Tuning a nanobody against a putative actinomycete kinase

The target is a putative kinase from Actinomycetes, possibly just one domain of it: MTRLLITRGLPASGKTTFARTLQPHVVRVNRDDLRRMLHGRRLYTDRAEAEVSLAQRAAVDALLGRGVSVIVDDTNLRDDAVRRWAATAARHGAGFEVHDFTDVPLEECIRRDAGRDEDDRVGADGIRRMHALYLAGPADGPGV

The starting binder is a 112-residue nanobody: EVQLVESGGGLVQAGGSLRLSCVASGIIVSKEAMAWYRQPPGNERDWVATIFRKAIVYADSVKGRFTVSRDNAKNTLYLQMNSLEPEDTATYYCWDFNNNIWGQGTLVTVSS

Co-folded model of the target and the binder:
Amino acid sequence: MTRLLITRGLPASGKTTFARTLQPHVVRVNRDDLRRMLHGRRLYTDRAEAEVSLAQRAAVDALLGRGVSVIVDDTNLRDDAVRRWAATAARHGAGFEVHDFTDVPLEECIRRDAGRDEDDRVGADGIRRMHALYLAGPADGPGV
Amino acid sequence: EVQLVESGGGLVQAGGSLRLSCVASGIIVSKEAMAWYRQPPGNERDWVATIFRKAIVYADSVKGRFTVSRDNAKNTLYLQMNSLEPEDTATYYCWDFNNNIWGQGTLVTVSS
Repeated sequence: MTRLLITRGLPASGKTTFARTLQPHVVRVNRDDLRRMLHGRRLYTDRAEAEVSLAQRAAVDALLGRGVSVIVDDTNLRDDAVRRWAATAARHGAGFEVHDFTDVPLEECIRRDAGRDEDDRVGADGIRRMHALYLAGPADGPGV
Repeated sequence: EVQLVESGGGLVQAGGSLRLSCVASGIIVSKEAMAWYRQPPGNERDWVATIFRKAIVYADSVKGRFTVSRDNAKNTLYLQMNSLEPEDTATYYCWDFNNNIWGQGTLVTVSS
């Protein structure tokens, strides 16, 4: 049965390690790779991100439509990201799985990220902002 | 050094069950991305299942019949195989992603 799998978690939480163990048996789709492929570097402008999202949705829809199982290896931290991918799986009659890495501690993600190649590194400030925005409760706010 | 040793293979009738073990040394099984693969006679290795932390994914051909688990105290990865079919006949290997280390394999033969 065709499946759509997604990862969810901070950078350097282990998502890509997991996704790579599934390749080539489950096809991996990743936004950072698409950013580099489509634009030569990670631009993060509104227009560039819209093009990345268009390409991502098109690839996932086409692969699922041909009976190919896919893992979306991204942070997927927004609540609507999970709902949108669940809807995508449902449109294709595919199984849907969320593989959640949000229980990996923030400081561990920062430590692991620092050891990554420069091209893959997000940086401590970026990871802290993602955590504050999507994962922290009010008591955890920036600067703690 | 990293070593992986599979055991528990053998001859079983179709519809039967078997549990394979992969005892690890030089790594901590609960911290590694690990997988089970199988190689049918005269064929390439096929992916069976992956485990990393809480995440477990099965190949479609075994989903619902096979279960991966760990015993952290014994540093051991397990593959519980139920409802075995002749097509499951293969040498089964465990694999550690980070070190790219394979065990030597354990043969499972499922007879009609």

The site combines a target helix carrying T17, F18, R20, T21 and L22, strand residues R3, L5, E97 and H99, and a loop bearing F101, D103 and V104. The nanobody meets it with CDR2, CDR3 and part of its framework. Numbering is sequential along each chain, with no antibody scheme.

All structures and binding effects here are computed, and none has been tested experimentally. Each step makes one swap in the baseline, the best design so far.

The binder's I56, in CDR2, only grazes target H99. After I to Y at position 56, how well does it bind? Probably less well than before. Tyrosine also just brushes H99, while binder R53 loses contact with target V104, so the ring may disturb the loop.

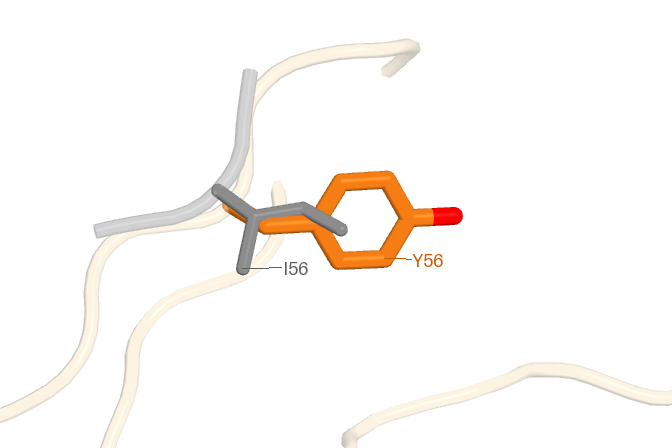
I to Y at position 56, with the old side chain gray and the new one orange; target residues, blue in these close-ups, are too distant to appear. Each close-up shows one of several predicted models, with close polar atoms joined by dashes; some don't hold up in repeat predictions, and the text doesn't count them.

In CDR3, the binder's F97 lies against target T17, R20 and T21. Is complex formation favored by F to I at position 97? It is predicted to be strongly disfavored. No reliable binding arrangement emerges, perhaps because isoleucine cannot cover the helix as a flat ring does.

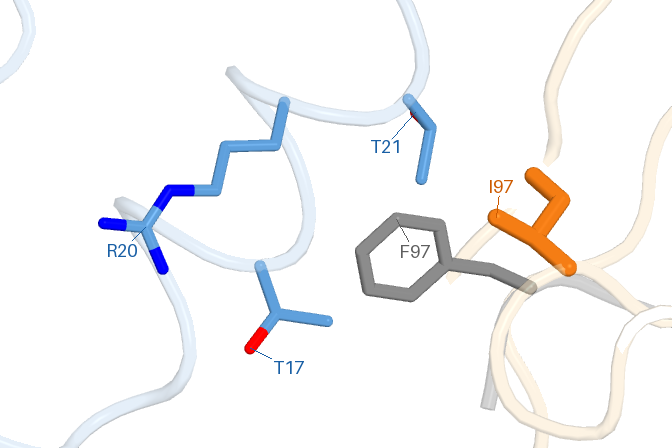
F to I at position 97, beside target T17, R20 and T21.

Nearby, binder W95 rests on target T21. Following W to M at position 95, how does the design compare with the baseline? It is predicted to bind worse. Methionine finds no lasting contact, binder F97 leaves target T17, and binder D60 loses its hydrogen bond to the target's M1 backbone. The bulky tryptophan may brace its neighbors.

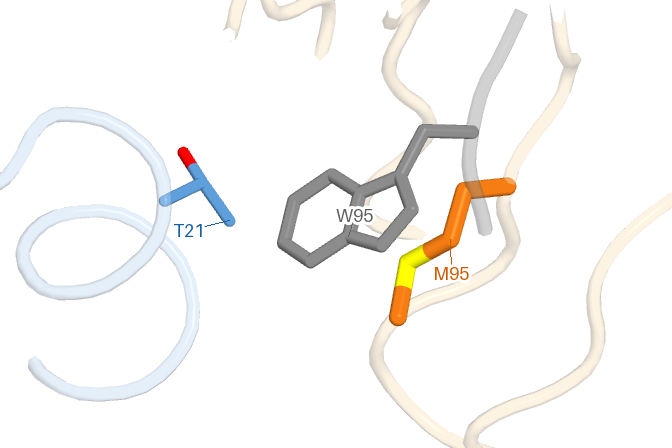
W to M at position 95, beside target T21.

The binder's N100, also in CDR3, has no consistent contact with the target. Is binding gained or reduced with N to D at position 100? Neither, in the model, so asparagine stays. Aspartate finds no partner either, and although binder T50 loses its hydrogen bond to target T21, the overall result hardly moves.

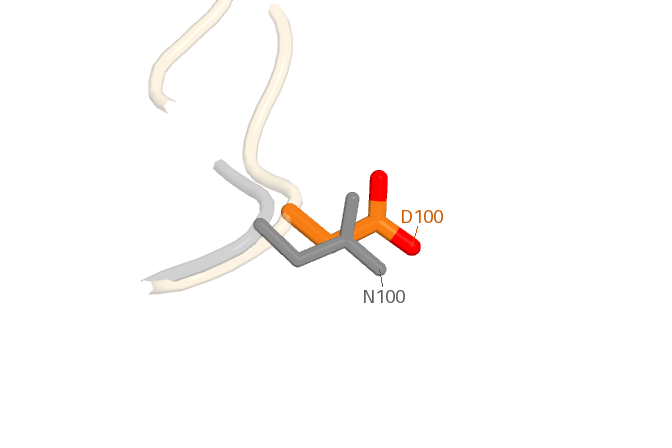
N to D at binder position 100, with no target residue near enough to draw.

Back at binder F97, the ring over target T17, R20 and T21, how well does the design bind after F to Y at position 97? Probably better than before, and Y97 joins the baseline. It touches the same residues, so contacts alone do not explain the gain, though a hydroxyl may suit this polar stretch of helix.

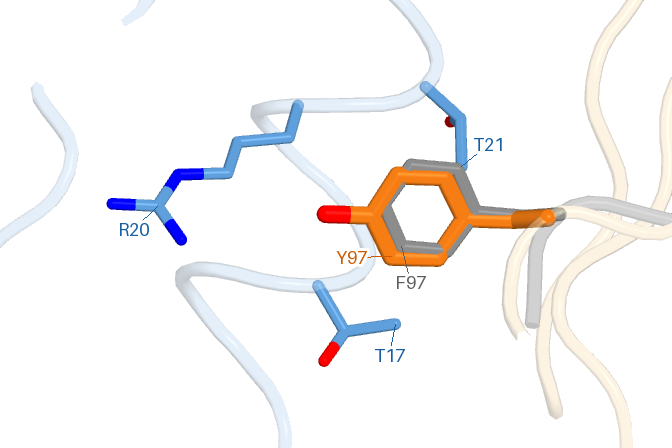
F to Y at position 97, beside target T17, R20 and T21.

Binder I56 still only skims target H99. Does I to S at position 56 favor the complex? The prediction is strongly against it, with no dependable pose. Since tyrosine also fared worse, isoleucine's size and branching may help hold CDR2 in shape.

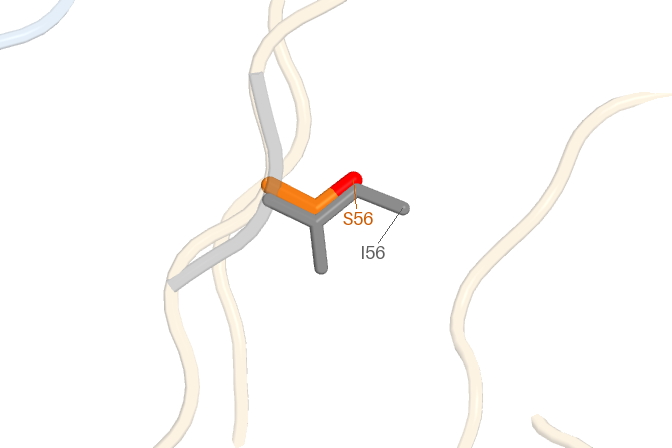
I to S at position 56, with no target residue near enough to draw.

In CDR2, binder R53 leans on target F101 and V104 and forms a salt bridge with D103. Following R to Y at position 53, how does the design compare? It is predicted to bind better, and Y53 is kept. Tyrosine touches all three residues and hydrogen-bonds to D103, while binder V57 gains contact with target H99. A ring seems to suit this partly greasy loop better than a flexible charged chain.

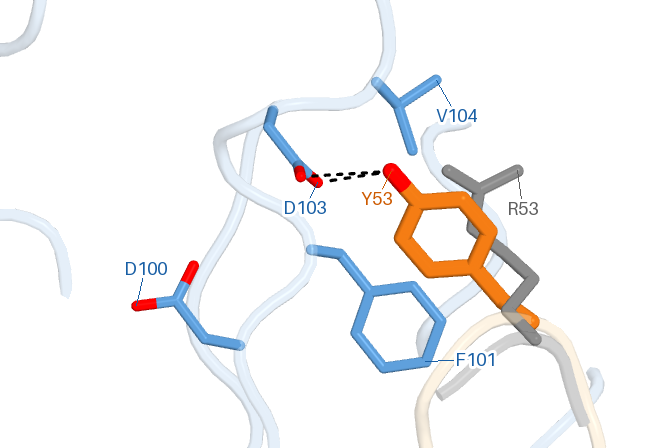
R to Y at position 53, beside target D100, F101, D103 and V104.

Binder F52 sits among target G14, T17, F18 and F101. Is binding gained or reduced with F to Y at position 52? Predicted binding is about the same, so phenylalanine remains. The contacts are unchanged, and the hydroxyl appears tolerated without adding anything.

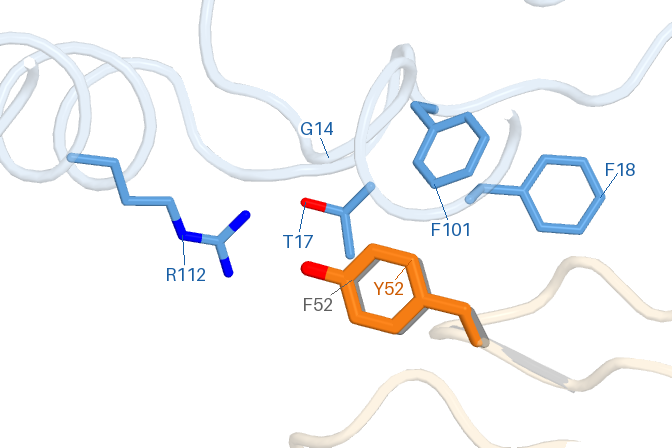
F to Y at position 52, beside target G14, T17, F18, F101 and R112.

In CDR1, binder A33 lightly touches target T17 and T21. After A to S at position 33, how well does it bind? Probably less well. Serine presses against T21 and hydrogen-bonds to it, but that bond may not repay the cost of stripping water from the hydroxyl.

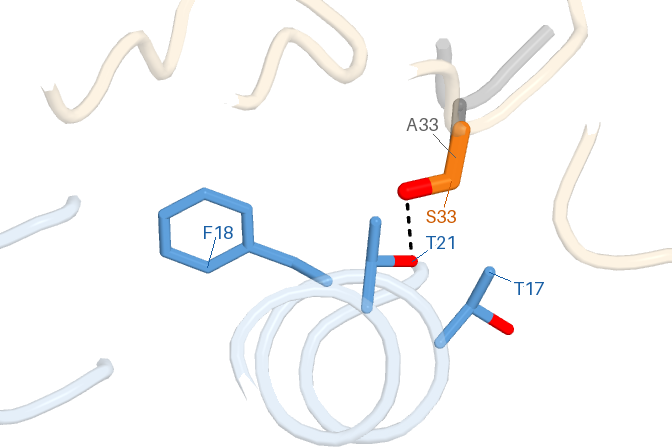
A to S at position 33, beside target T17, F18 and T21.

The binder's T50, in CDR2, nestles against target F18, T21 and L22 and hydrogen-bonds to T21. Is the complex favored by T to F at position 50? It is heavily disfavored in the model, which finds no convincing fit. Phenylalanine cannot make that bond and is probably too large for the space.

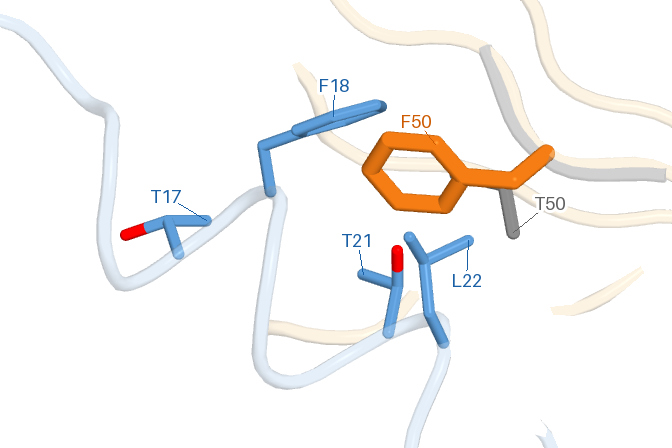
T to F at position 50, laid onto the earlier design's pose beside target T17, F18, T21 and L22.

Binder V57, in CDR2, contacts target L5, F18, L22 and H99. How does V to P at position 57 compare with the baseline? Predicted binding is far worse, and the pose becomes uncertain. Proline may distort the backbone just where its neighbor, binder Y58, makes a backbone hydrogen bond with target R3.

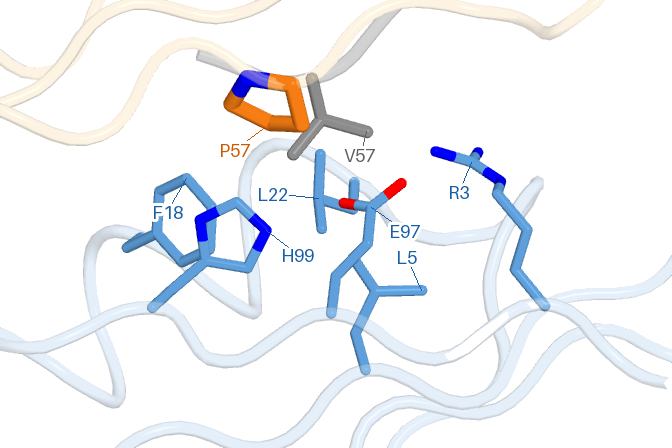
V to P at position 57, beside target R3, L5, F18, L22, E97 and H99.

Binder Y97 covers target T17, R20 and T21. Is binding gained or reduced with Y to A at position 97? It is predicted to fall sharply, with no trustworthy complex. Together with the isoleucine result, this suggests that the position needs a broad aromatic face.

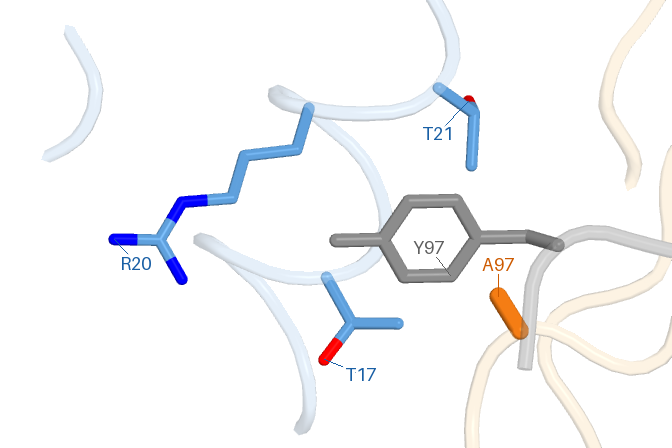
Y to A at position 97, beside target T17, R20 and T21.

Returning to binder F52, amid target G14, T17, F18 and F101, how well does the design bind after F to L at position 52? Probably better, and L52 enters the baseline. Leucine keeps the same neighbors. Binder Y53 trades its contact and hydrogen bond with target D103 for a hydrogen bond to R112, and binder Y37 loses its bond to target H25. The smaller side chain may let the loop settle more comfortably.

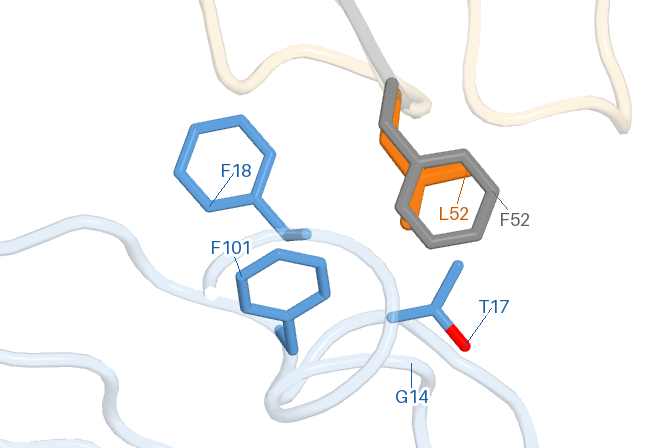
F to L at position 52, beside target G14, T17, F18 and F101.

In CDR2, binder A55 tucks against target F18, H99 and F101. Does A to W at position 55 favor the complex? It is predicted to disfavor it strongly. Tryptophan adds contact with target D100 and a hydrogen bond to its backbone. However, binder L52 loses target G14 and F101, and Y53 shifts from R112 back to D103, suggesting that the bulk pushes the loop out of place.

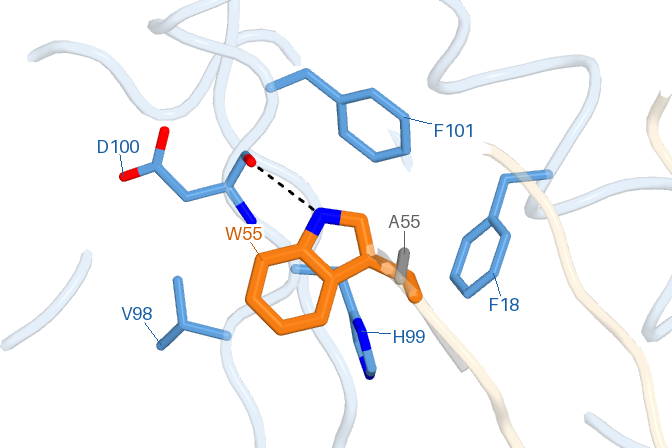
A to W at position 55, beside target F18, V98, H99, D100 and F101.

Binder K54, next door, forms a salt bridge with target D103. Following K to Y at position 54, how does the design compare? It is predicted to bind far worse, without a credible pose. With R53 already replaced, this swap removes the remaining positive partner for D103, a likely cause.

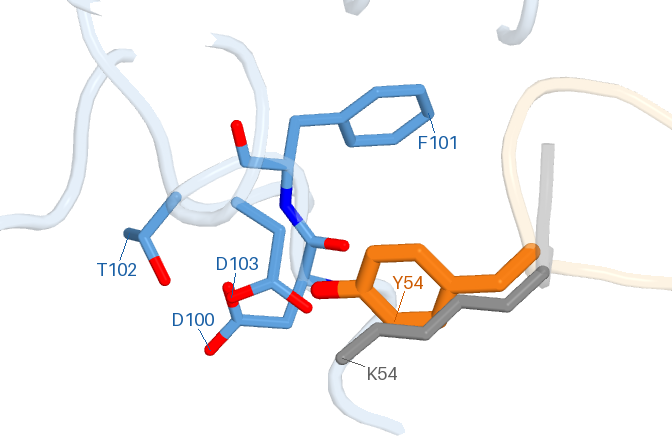
K to Y at position 54, laid onto the earlier design's pose beside target D100, F101, T102 and D103.

Binder L52 touches target G14, T17, F18 and F101. Is binding gained or reduced with L to I at position 52? It is greatly reduced in the prediction, and no clear binding mode appears. Leucine, phenylalanine and tyrosine all branch farther from the backbone than isoleucine, whose early branch may crowd this spot.

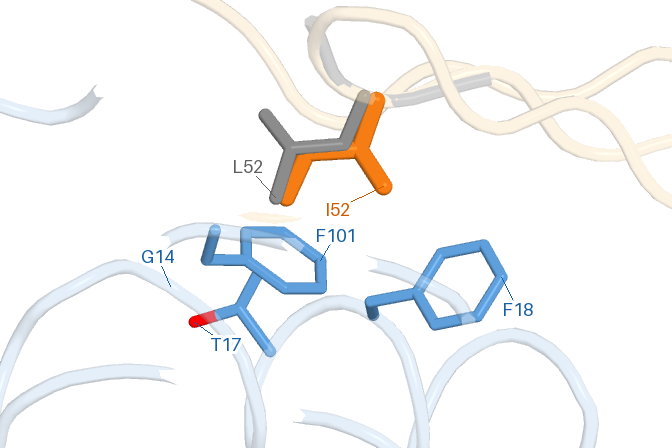
L to I at position 52, beside target G14, T17, F18 and F101.

The best design carries F to L at position 52, R to Y at position 53 and F to Y at position 97. Its interface is modeled with confidence, and it is predicted to bind far better than the start: EVQLVESGGGLVQAGGSLRLSCVASGIIVSKEAMAWYRQPPGNERDWVATILYKAIVYADSVKGRFTVSRDNAKNTLYLQMNSLEPEDTATYYCWDYNNNIWGQGTLVTVSS

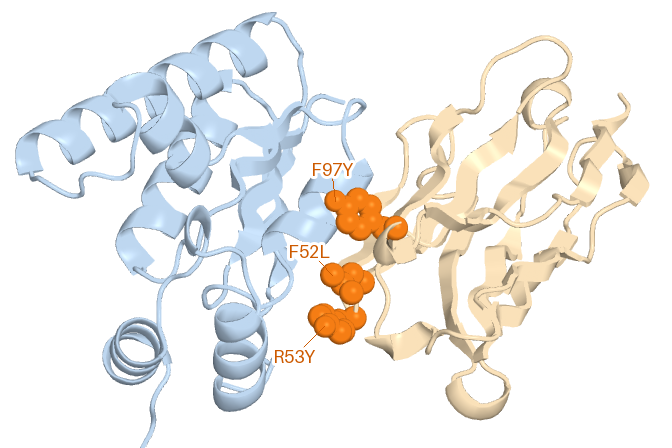
The final complex, with the target pale blue, the binder pale orange and the changed side chains as orange spheres.

The predictions favor a binder whose CDR2 fits closely around target F18 and F101: small residues at 50 and 55, leucine at 52, and valine at 57. At the edge, they favor tyrosine at 53, reaching target F101, V104 and R112, and lysine at 54 to pair with target D103. In CDR3, tryptophan at 95 and an aromatic at 97, preferably tyrosine, cover the helix around target T21. Binder W47 against target L22 and H25, and the salt bridges from binder D60 and K63 to target R3 and E97, persist but were never varied.

The models argue against bulky rings at binder positions 50 and 55, isoleucine at 52, proline at 57, serine at 33, and giving up the charge at 54 or the rings at 95 and 97. They also favor keeping I56, though it scarcely meets the target. Here, fit appears to matter more than an extra hydrogen bond.